# Substitutions in an antibody Fv against a Caldivirga thioredoxin-like protein

The target was a thioredoxin-like fold domain-containing protein from Caldivirga.

Target sequence: MEVIVITASWDVHLGFIKYHCRRLLRKGIPCEVTMINNNDAKELLIKYGVKNGIIRIPTVLVLSKNGVNVIDVYQLRSL

Starting Fv, numbered sequentially along each chain: VH: EVKLLESGPGLVAPSESLSITCTISGFSLTGNAVSWIRQPPGKGLEWLGVIADDGNTKFNSLFKSRLSITRDNSKSQVFLEMDSLQTDDTAMYYCAKNSDDADMAYWGQGTSVTVSS VL: EIVMTQSPKFMSTSIGDRVNITCKATQNIQPMLTWYQQKPGQSPQALIFLAIERLTGVPARFTGSGSGTDFTLTINNVKSEDLADYFCLQTRSYPLTFGSGTKLEIK

This is the structural model for those sequences.
């Protein structure tokens, strides 16, 4: 399982995201925080970050053998 | 030791502008967001806005038309500008930064601003 | 805007007592709440982040609890150095908003 969080420098959730990403890393779960101005992040946003025609910031992706799941940012705490 | 220090004019006449400088030491301003907060005498704290490392800002909508926040990472400084001051803008003004864990974990000592004719 | 209602405004207590300070939000902010202590003549210091997590160096007698809209800071076994103002901050959405504060006095 691997987690990718795509966010922006102005995101009010940034502290929460960083806290839980560090927690996941301590558990041996890869967790990366990347910004929307990163080219790889833009590609992921186009593919997974659109819901009802709207790009969601933050977008949280859980990558596993079963594919890519998009989760709500507050579900990071449950992983 | 992490330190933030506000420096402002002390006294401002009504309708004039306010400029406050936050000088940071003991850590790199690069990679860090800085918030501005004020506390009017005998009243609660009011969040004014934040500037991110890349210069992007968010402002409290009550002040948005009058506020500007800028930064100079090379000088370790963040700047607050506020236009059209009135007497109810009299307050203690603070800058603050996040830690890895908590929002606004480190605060400056504050600078007092009085708006009076 | 999320309004934070903090109570009590003022509390007088004795050394060794247990103190509860509450913040109530007008909407769900969990877990995005920070508790601060401001001793007389000093800058604010964070005590509890993400509603329940103590910052490093904060004594275990400080405990954060609550969920949803209702949050409590508990100070067990109050000591003389706990004389301070206490306030909460929500960081769920902009604008960031503070509780009105609680002044704690020691008898």
């Amino acid at each position: 399982m691997e987690v990718i969080v795509i966010t922006a420098s102005w995101d009010v959730h940034l502290g929460f995201i960083k806290y839980h990403c560090r927690r996941l890393l301590r558990k041996g779960i890869p967790c990366e925080v990347t910004m929307i101005n990163n080219n790889d992040a833009k590609e992921l946003l186009i593919k997974y970050g659109v819901k009802n025609g709207i790009i969601r910031i933050p977008t949280v992706l859980v990558l596993s053998k079963n594919g890519v799941n998009v989760i709500d940012v507050y579900q990071l705490r449950s992983l | 030791e992490v330190k933030l220090l506000e420096s402002g004019p002390g006294l401002v006449a009504p309708s004039e502008s306010l400029s406050i400088t936050c000088t940071i030491s003991g850590f790199s301003l690069t990679g860090n967001a800085v918030s501005w907060i004020r506390q009017p005498p005998g009243k609660g704290l009011e969040w004014l806005g934040v500037i991110a490392d890349d210069g992007n800002t968010k402002f409290n909508s009550l002040f948005k038309s009058r506020l500007s926040i800028t930064r100079d990472n090379s000088k370790s400084q963040v700047f607050l500008e506020m236009d059209s001051l009135q007497t109810d803008d009299t307050a203690m003004y603070y800058c603050a930064k996040n830690s890895d864990d908590a929002d606004m974990a480190y605060w400056g000592q504050g600078t007092s601003v009085t708006v009076s004719s | 805007e999320i309004v934070m209602t903090q109570s009590p405004k003022f509390m007088s207590t004795s050394i060794g007592d247990r103190v509860n300070i509450t913040c109530k939000a007008t909407q769900n902010i969990q877990p995005m709440l920070t508790w601060y202590q401001q001793k007389p003549g000093q800058s604010p210091q964070a005590l509890i982040f993400l509603a329940i997590e103590r910052l490093t160096g904060v004594p275990a007698r400080f405990t954060g609890s609550g969920s949803g809209t209702d949050f409590t800071l508990t100070i067990n076994n109050v000591k003389s150095e706990d004389l301070a103002d206490y306030f909460c901050l929500q960081t769920r959405s902009y604008p960031l908003t503070f509780g009105s504060g609680t002044k704690l006095e020691i008898k």

All structures and outcomes described here are unverified predictions from a computational model.

## VL Leu50→Phe

Following VL Leu50→Phe, predicted binding to the target was greatly enhanced. In CDR-L2, leucine had rested against target Phe16 and Tyr19. Phenylalanine kept both partners and added a hydrogen bond from its backbone to target Arg77. Its broad ring probably fitted these aromatic neighbors better and may have settled the loop within reach of the arginine. This variant became the best design so far.

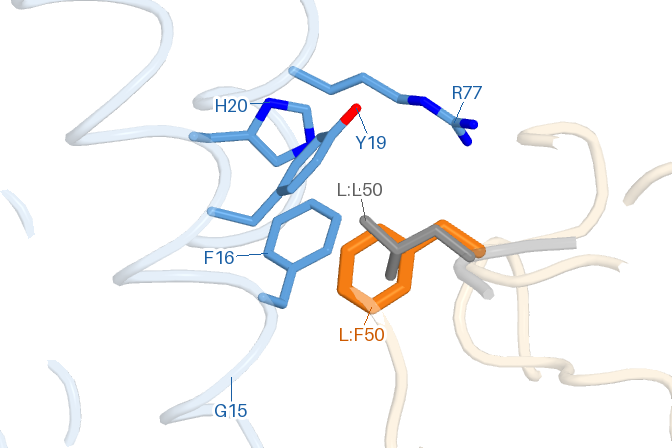
VL Leu50→Phe near target Phe16, Tyr19 and Arg77, with the old side chain gray, the new one orange and target residues blue. Dashes in these pictures mark polar contacts in a single prediction; the text goes by what most predictions agree on, which may be fewer bonds.

## VL Phe50→Leu and VL Thr91→Ser

This variant's affinity was estimated to be far lower than that of the best design so far. Leucine still met target Phe16 and Tyr19, but the bond to Arg77 disappeared. In CDR-L3, serine only grazed target Val12, as threonine had. Undoing the previous substitution probably explained much of the loss, although serine may have contributed.

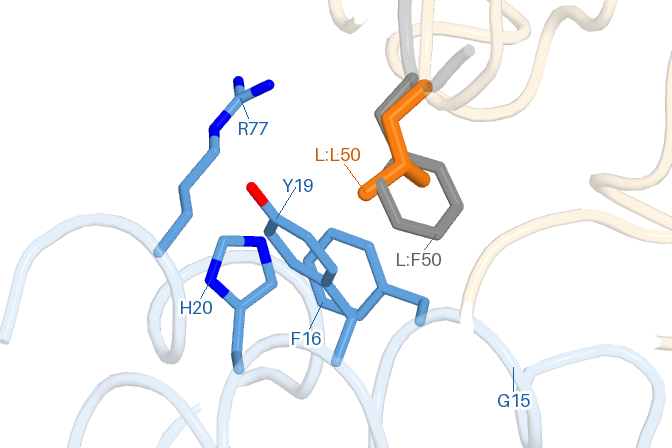
VL Phe50→Leu beside target Phe16, Tyr19 and Arg77.

## VL Glu53→Phe

According to the prediction, VL Glu53→Phe made the binder much worse at holding the target. This CDR-L2 glutamate had hydrogen-bonded to target Tyr19 in the starting design, but only brushed it in the best design so far. The variant could not be placed reliably on the target, leaving the cause uncertain. A bulky, nonpolar ring may have been hard to accommodate at this edge.

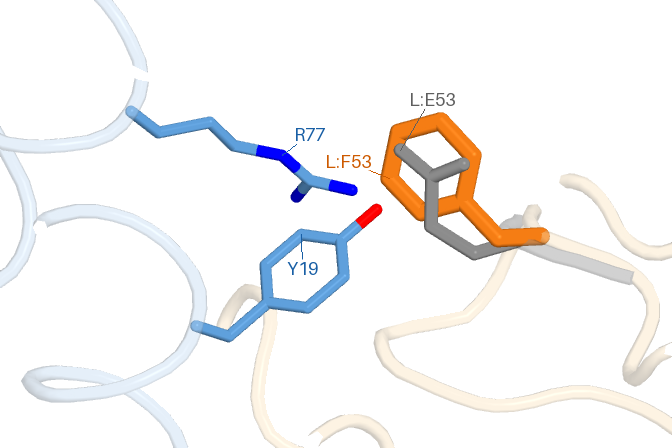
VL Glu53→Phe, overlaid on the earlier design's pose, near target Tyr19 and Arg77.

## VL Arg92→Gly and VL Tyr94→Ser

The computed effect of this CDR-L3 pair on binding was strongly negative. VL Arg92 had lain against target Tyr74 and hydrogen-bonded to it, while VL Tyr94 had bonded to the backbone of target Trp10 and covered Val12. No dependable binding position emerged for the variant. Glycine and serine presumably lacked the reach to replace these large side chains, but their separate costs could not be distinguished.

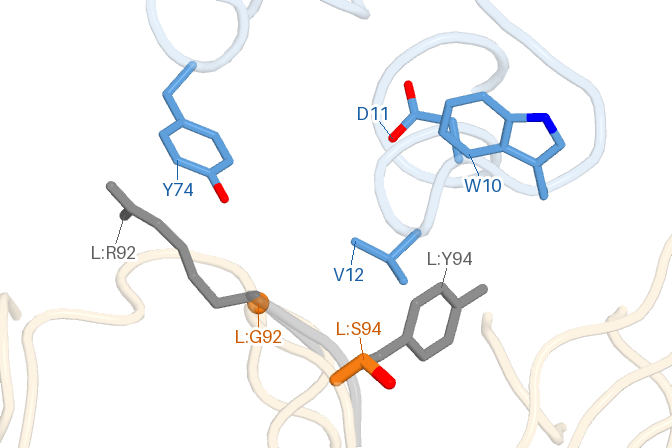
VL Arg92→Gly and Tyr94→Ser with target Trp10, Asp11, Val12 and Tyr74.

## VH Asp54→Ser

The VH Asp54→Ser variant's modelled grip on the target was far looser than before. This CDR-H2 aspartate had hydrogen-bonded to target Ser9, which the shorter serine scarcely reached. Its neighbors let go too: VH Ala52 and Asn56 lost their respective packing and hydrogen bond with Ser9, and VH Lys58 no longer leaned on target Trp10. The carboxylate therefore seemed to hold much of the loop in place.

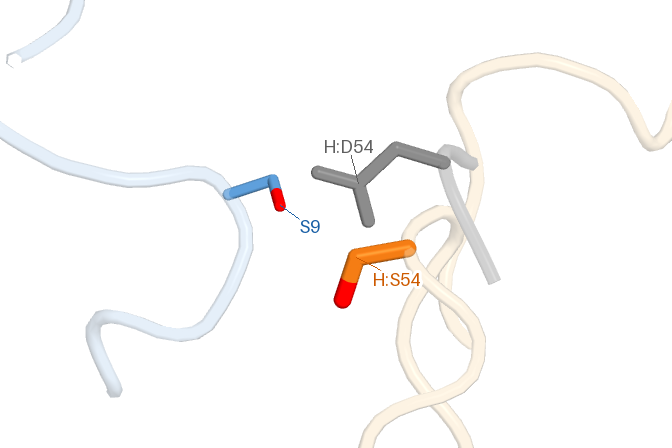
VH Asp54→Ser next to target Ser9.

## VH Asn56→Ala and VL Phe50→Ile

This variant behaved in the model as a severely compromised binder. In CDR-H2, asparagine had bonded to target Ser9 and rested on Trp10, whereas alanine, with no polar group on its side chain, made only glancing contact with either. Isoleucine stayed against target Phe16 and Tyr19 but lost the backbone bond to Arg77. Either substitution, or both, could have caused the decline.

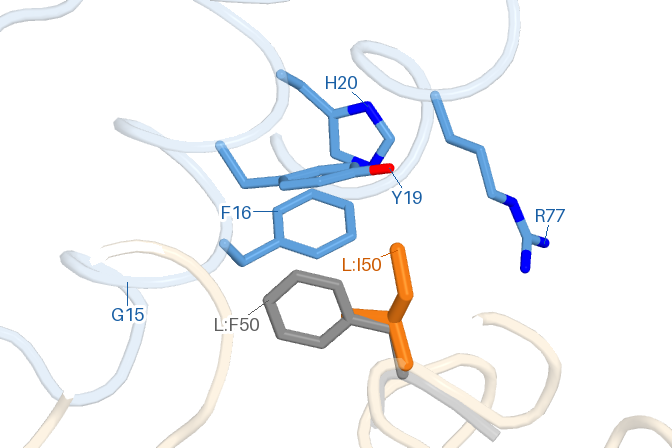
VL Phe50→Ile among target Phe16, Tyr19 and Arg77.

## VH Asn56→Trp and VL Arg92→Tyr

Following these two substitutions, predicted binding was reduced. Tryptophan kept the packing on target Trp10 and tyrosine kept that on target Tyr74, but the hydrogen bonds to Ser9 and Tyr74 were gone. Elsewhere, VL Gln30 settled against target Tyr74 and VL Phe50 against Gly15, while VH Lys58 came away from Trp10. The added packing apparently could not make up for what was lost.

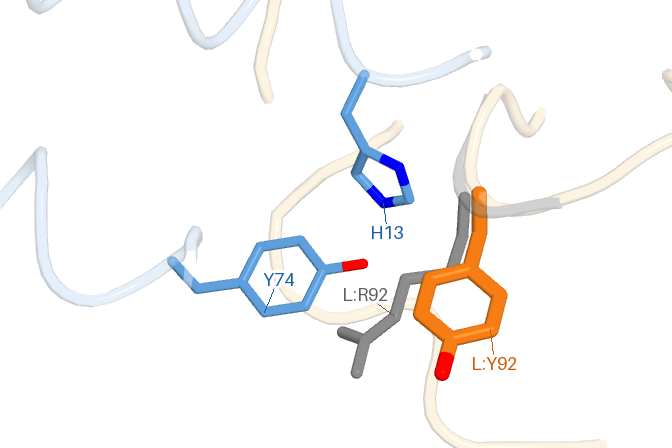
VL Arg92→Tyr near target His13 and Tyr74.

## VL Phe50→Leu and VL Ser93→Ile

The affinity of this variant was estimated to be well below that of the best design so far. Leucine again retained target Phe16 and Tyr19 without the Arg77 bond. In CDR-L3, serine had grazed target Val12, and isoleucine found no lasting partner. The bond between VH Asn56 and target Ser9 also vanished. Losing the ring was a likely cause, with isoleucine's share unknown.

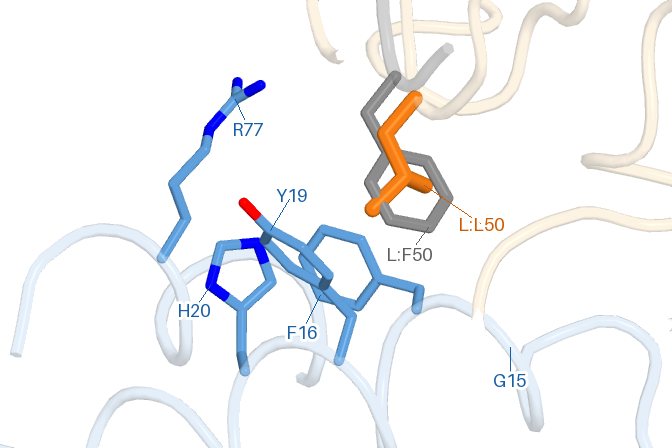
VL Phe50→Leu alongside target Phe16, Tyr19 and Arg77.

## VL Phe50→Ile

According to the prediction, VL Phe50→Ile alone left the binder far less able to hold the target. Phenylalanine had engaged target Phe16, Tyr19 and Arg77, but the isoleucine variant had no trustworthy bound structure to compare. Together with the leucine results, this suggested that hydrophobicity was not enough here and that the size or flat shape of the ring mattered.

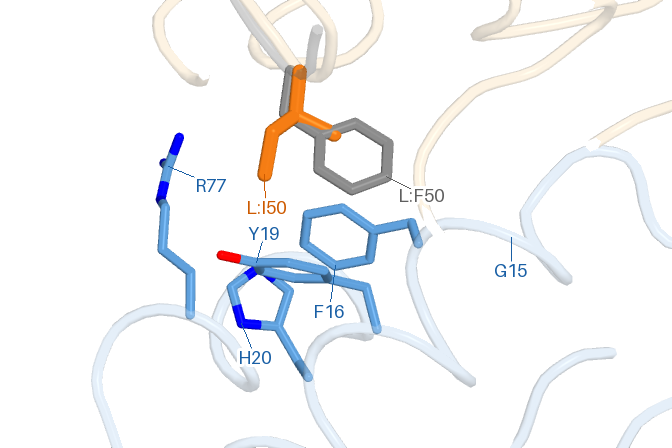
VL Phe50→Ile with target Gly15, Phe16, Tyr19, His20 and Arg77.

## VH Asp101→Glu and VL Thr91→Val

The computed effect of this pair on binding was positive. VH Asp101, in CDR-H3, had formed a salt bridge with target Arg22 at the start, but by now only skimmed Arg22 and Tyr19. Glutamate skimmed Tyr19 alone. Valine, like threonine, lightly touched target Val12.

These contacts did not explain the gain. Glutamate kept the negative charge on a longer side chain, and valine exchanged a hydroxyl for a methyl group near a nonpolar residue, but neither was tested alone. Both were carried forward in the best design so far.

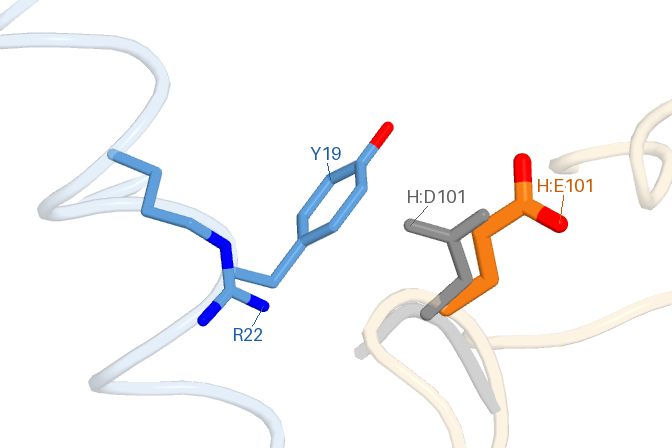
VH Asp101→Glu near target Tyr19 and Arg22.

## VL Gln30→Asn and VL Val91→Asp

This variant's modelled grip was looser than before. In CDR-L1, glutamine had just reached target Tyr74 and Arg77, while the shorter asparagine made no persistent contact. Aspartate kept valine's faint contact with target Val12. A charge in that nonpolar setting may have been costly, though its effect could not be separated from the shortening at VL position 30.

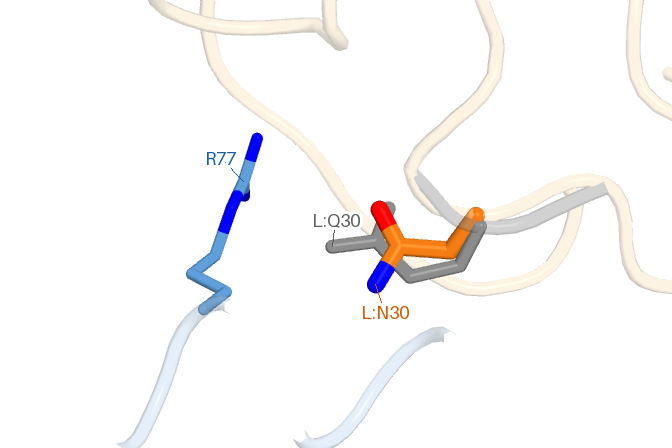
VL Gln30→Asn near target Arg77.

## VL Phe49→Tyr and VL Tyr94→Leu

In the model, this variant behaved as a much poorer binder. VL Phe49, a framework residue, had packed against target Tyr19, and VL Tyr94 had engaged target Trp10 and Val12. The variant's placement was too uncertain to show new contacts. Leucine's side chain could not have hydrogen-bonded to the Trp10 backbone, and the added hydroxyl at VL position 49 may also have fitted badly.

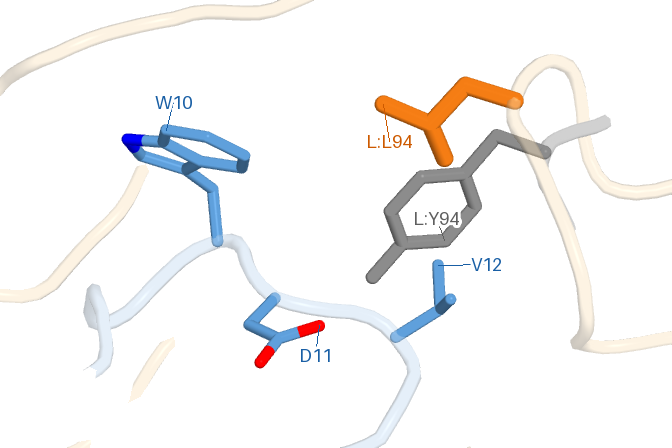
VL Tyr94→Leu beside target Trp10, Asp11 and Val12.

## VH Ala33→Asn

Following VH Ala33→Asn, predicted binding was essentially unaltered. This CDR-H1 alanine had made no consistent contact, whereas asparagine hydrogen-bonded to the backbone of target Ser9. A polar group must give up water to form such a bond, which may have cancelled the benefit. The substitution was not kept.

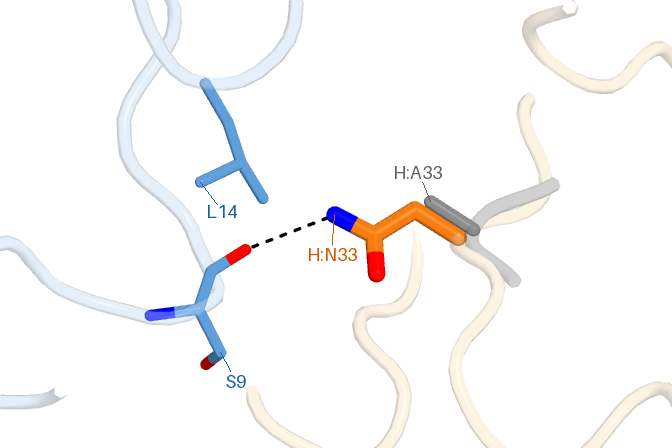
VH Ala33→Asn near target Ser9 and Leu14.

## VH Asp54→Gly and VL Tyr94→Arg

This variant's affinity was estimated to be much lower than that of the best design so far. Arginine reproduced tyrosine's bond to the target Trp10 backbone and its packing on Val12. Glycine, however, hardly touched target Ser9, and VH Asn56 also lost its bond there, although VH Asp53 gained one. The resemblance to VH Asp54→Ser pointed toward the missing aspartate, without establishing that arginine was harmless.

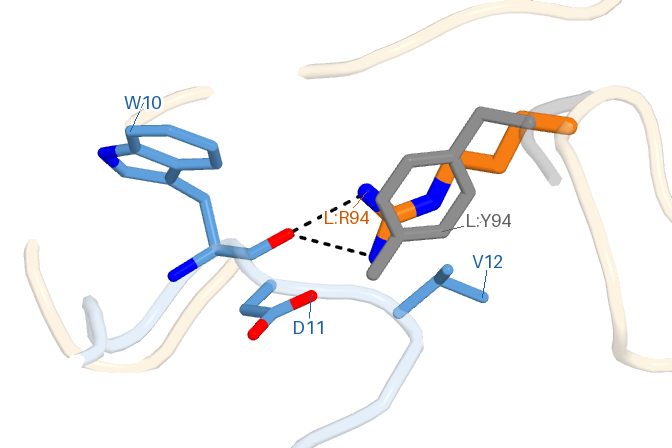
VL Tyr94→Arg with target Trp10, Asp11 and Val12.

## VL Pro31→Gly and VL Leu96→Ile

According to the prediction, this pair made the binder markedly worse at holding the target. The CDR-L1 proline had nestled against target Phe16, Tyr74 and Arg77, while the CDR-L3 leucine only brushed Val12. The model found no convincing arrangement for the variant. Glycine would remove both packing surface and loop rigidity, making it the likelier cause, though isoleucine was not tested separately.

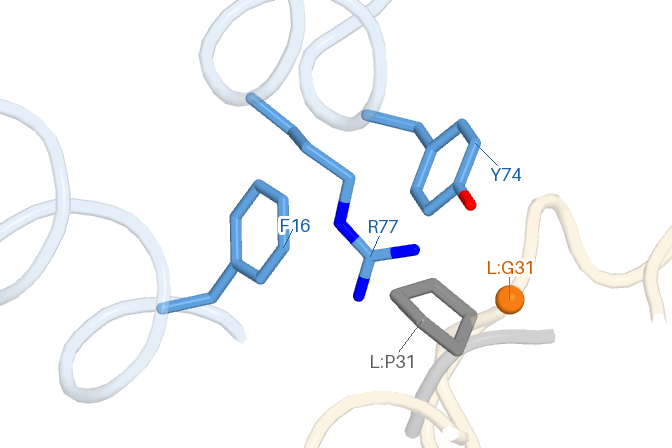
VL Pro31→Gly near target Phe16, Tyr74 and Arg77.

## The final design and what the target wants

The best design overall carried VL Leu50→Phe, VL Thr91→Val and VH Asp101→Glu. It was predicted to bind far better than the starting Fv, with a confidently modelled interface.

Final sequence: VH: EVKLLESGPGLVAPSESLSITCTISGFSLTGNAVSWIRQPPGKGLEWLGVIADDGNTKFNSLFKSRLSITRDNSKSQVFLEMDSLQTDDTAMYYCAKNSDEADMAYWGQGTSVTVSS VL: EIVMTQSPKFMSTSIGDRVNITCKATQNIQPMLTWYQQKPGQSPQALIFFAIERLTGVPARFTGSGSGTDFTLTINNVKSEDLADYFCLQVRSYPLTFGSGTKLEIK

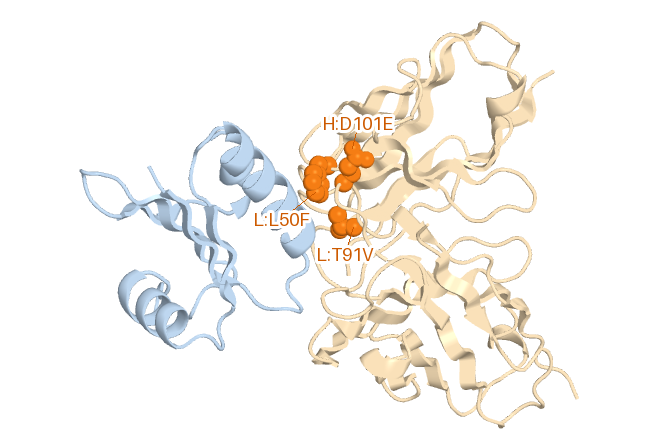
The final complex, with the target pale blue, the binder pale orange and side chains differing from the start shown as orange spheres.

Against the target's helical Phe16 and Tyr19, the predictions favored an aromatic ring at VL position 50. Its bond to Arg77 was not seen in the final structure, so packing seemed the more durable feature. VL Phe49, Pro31 and Met32 completed a nonpolar surface that reached target His13 and Tyr74.

Elsewhere, the predictions favored side chains able to hydrogen-bond: VH Asp54 and Asn56 at target Ser9, VL Arg92 at Tyr74, and VL Tyr94 at the Trp10 backbone. VH Ala52 and Lys58 added packing on Ser9 and Trp10, and VH Asp100 held target Arg22 through packing and a backbone bond. VH Glu101 and VL Val91 were favored as a pair.

The predictions argued against leucine or isoleucine at VL position 50, phenylalanine at VL position 53, and shortening VH Asp54. Evidence from paired substitutions also discouraged removing the bulk of VL Pro31, Arg92 or Tyr94, trading polar contacts for larger rings, and placing aspartate at VL position 91.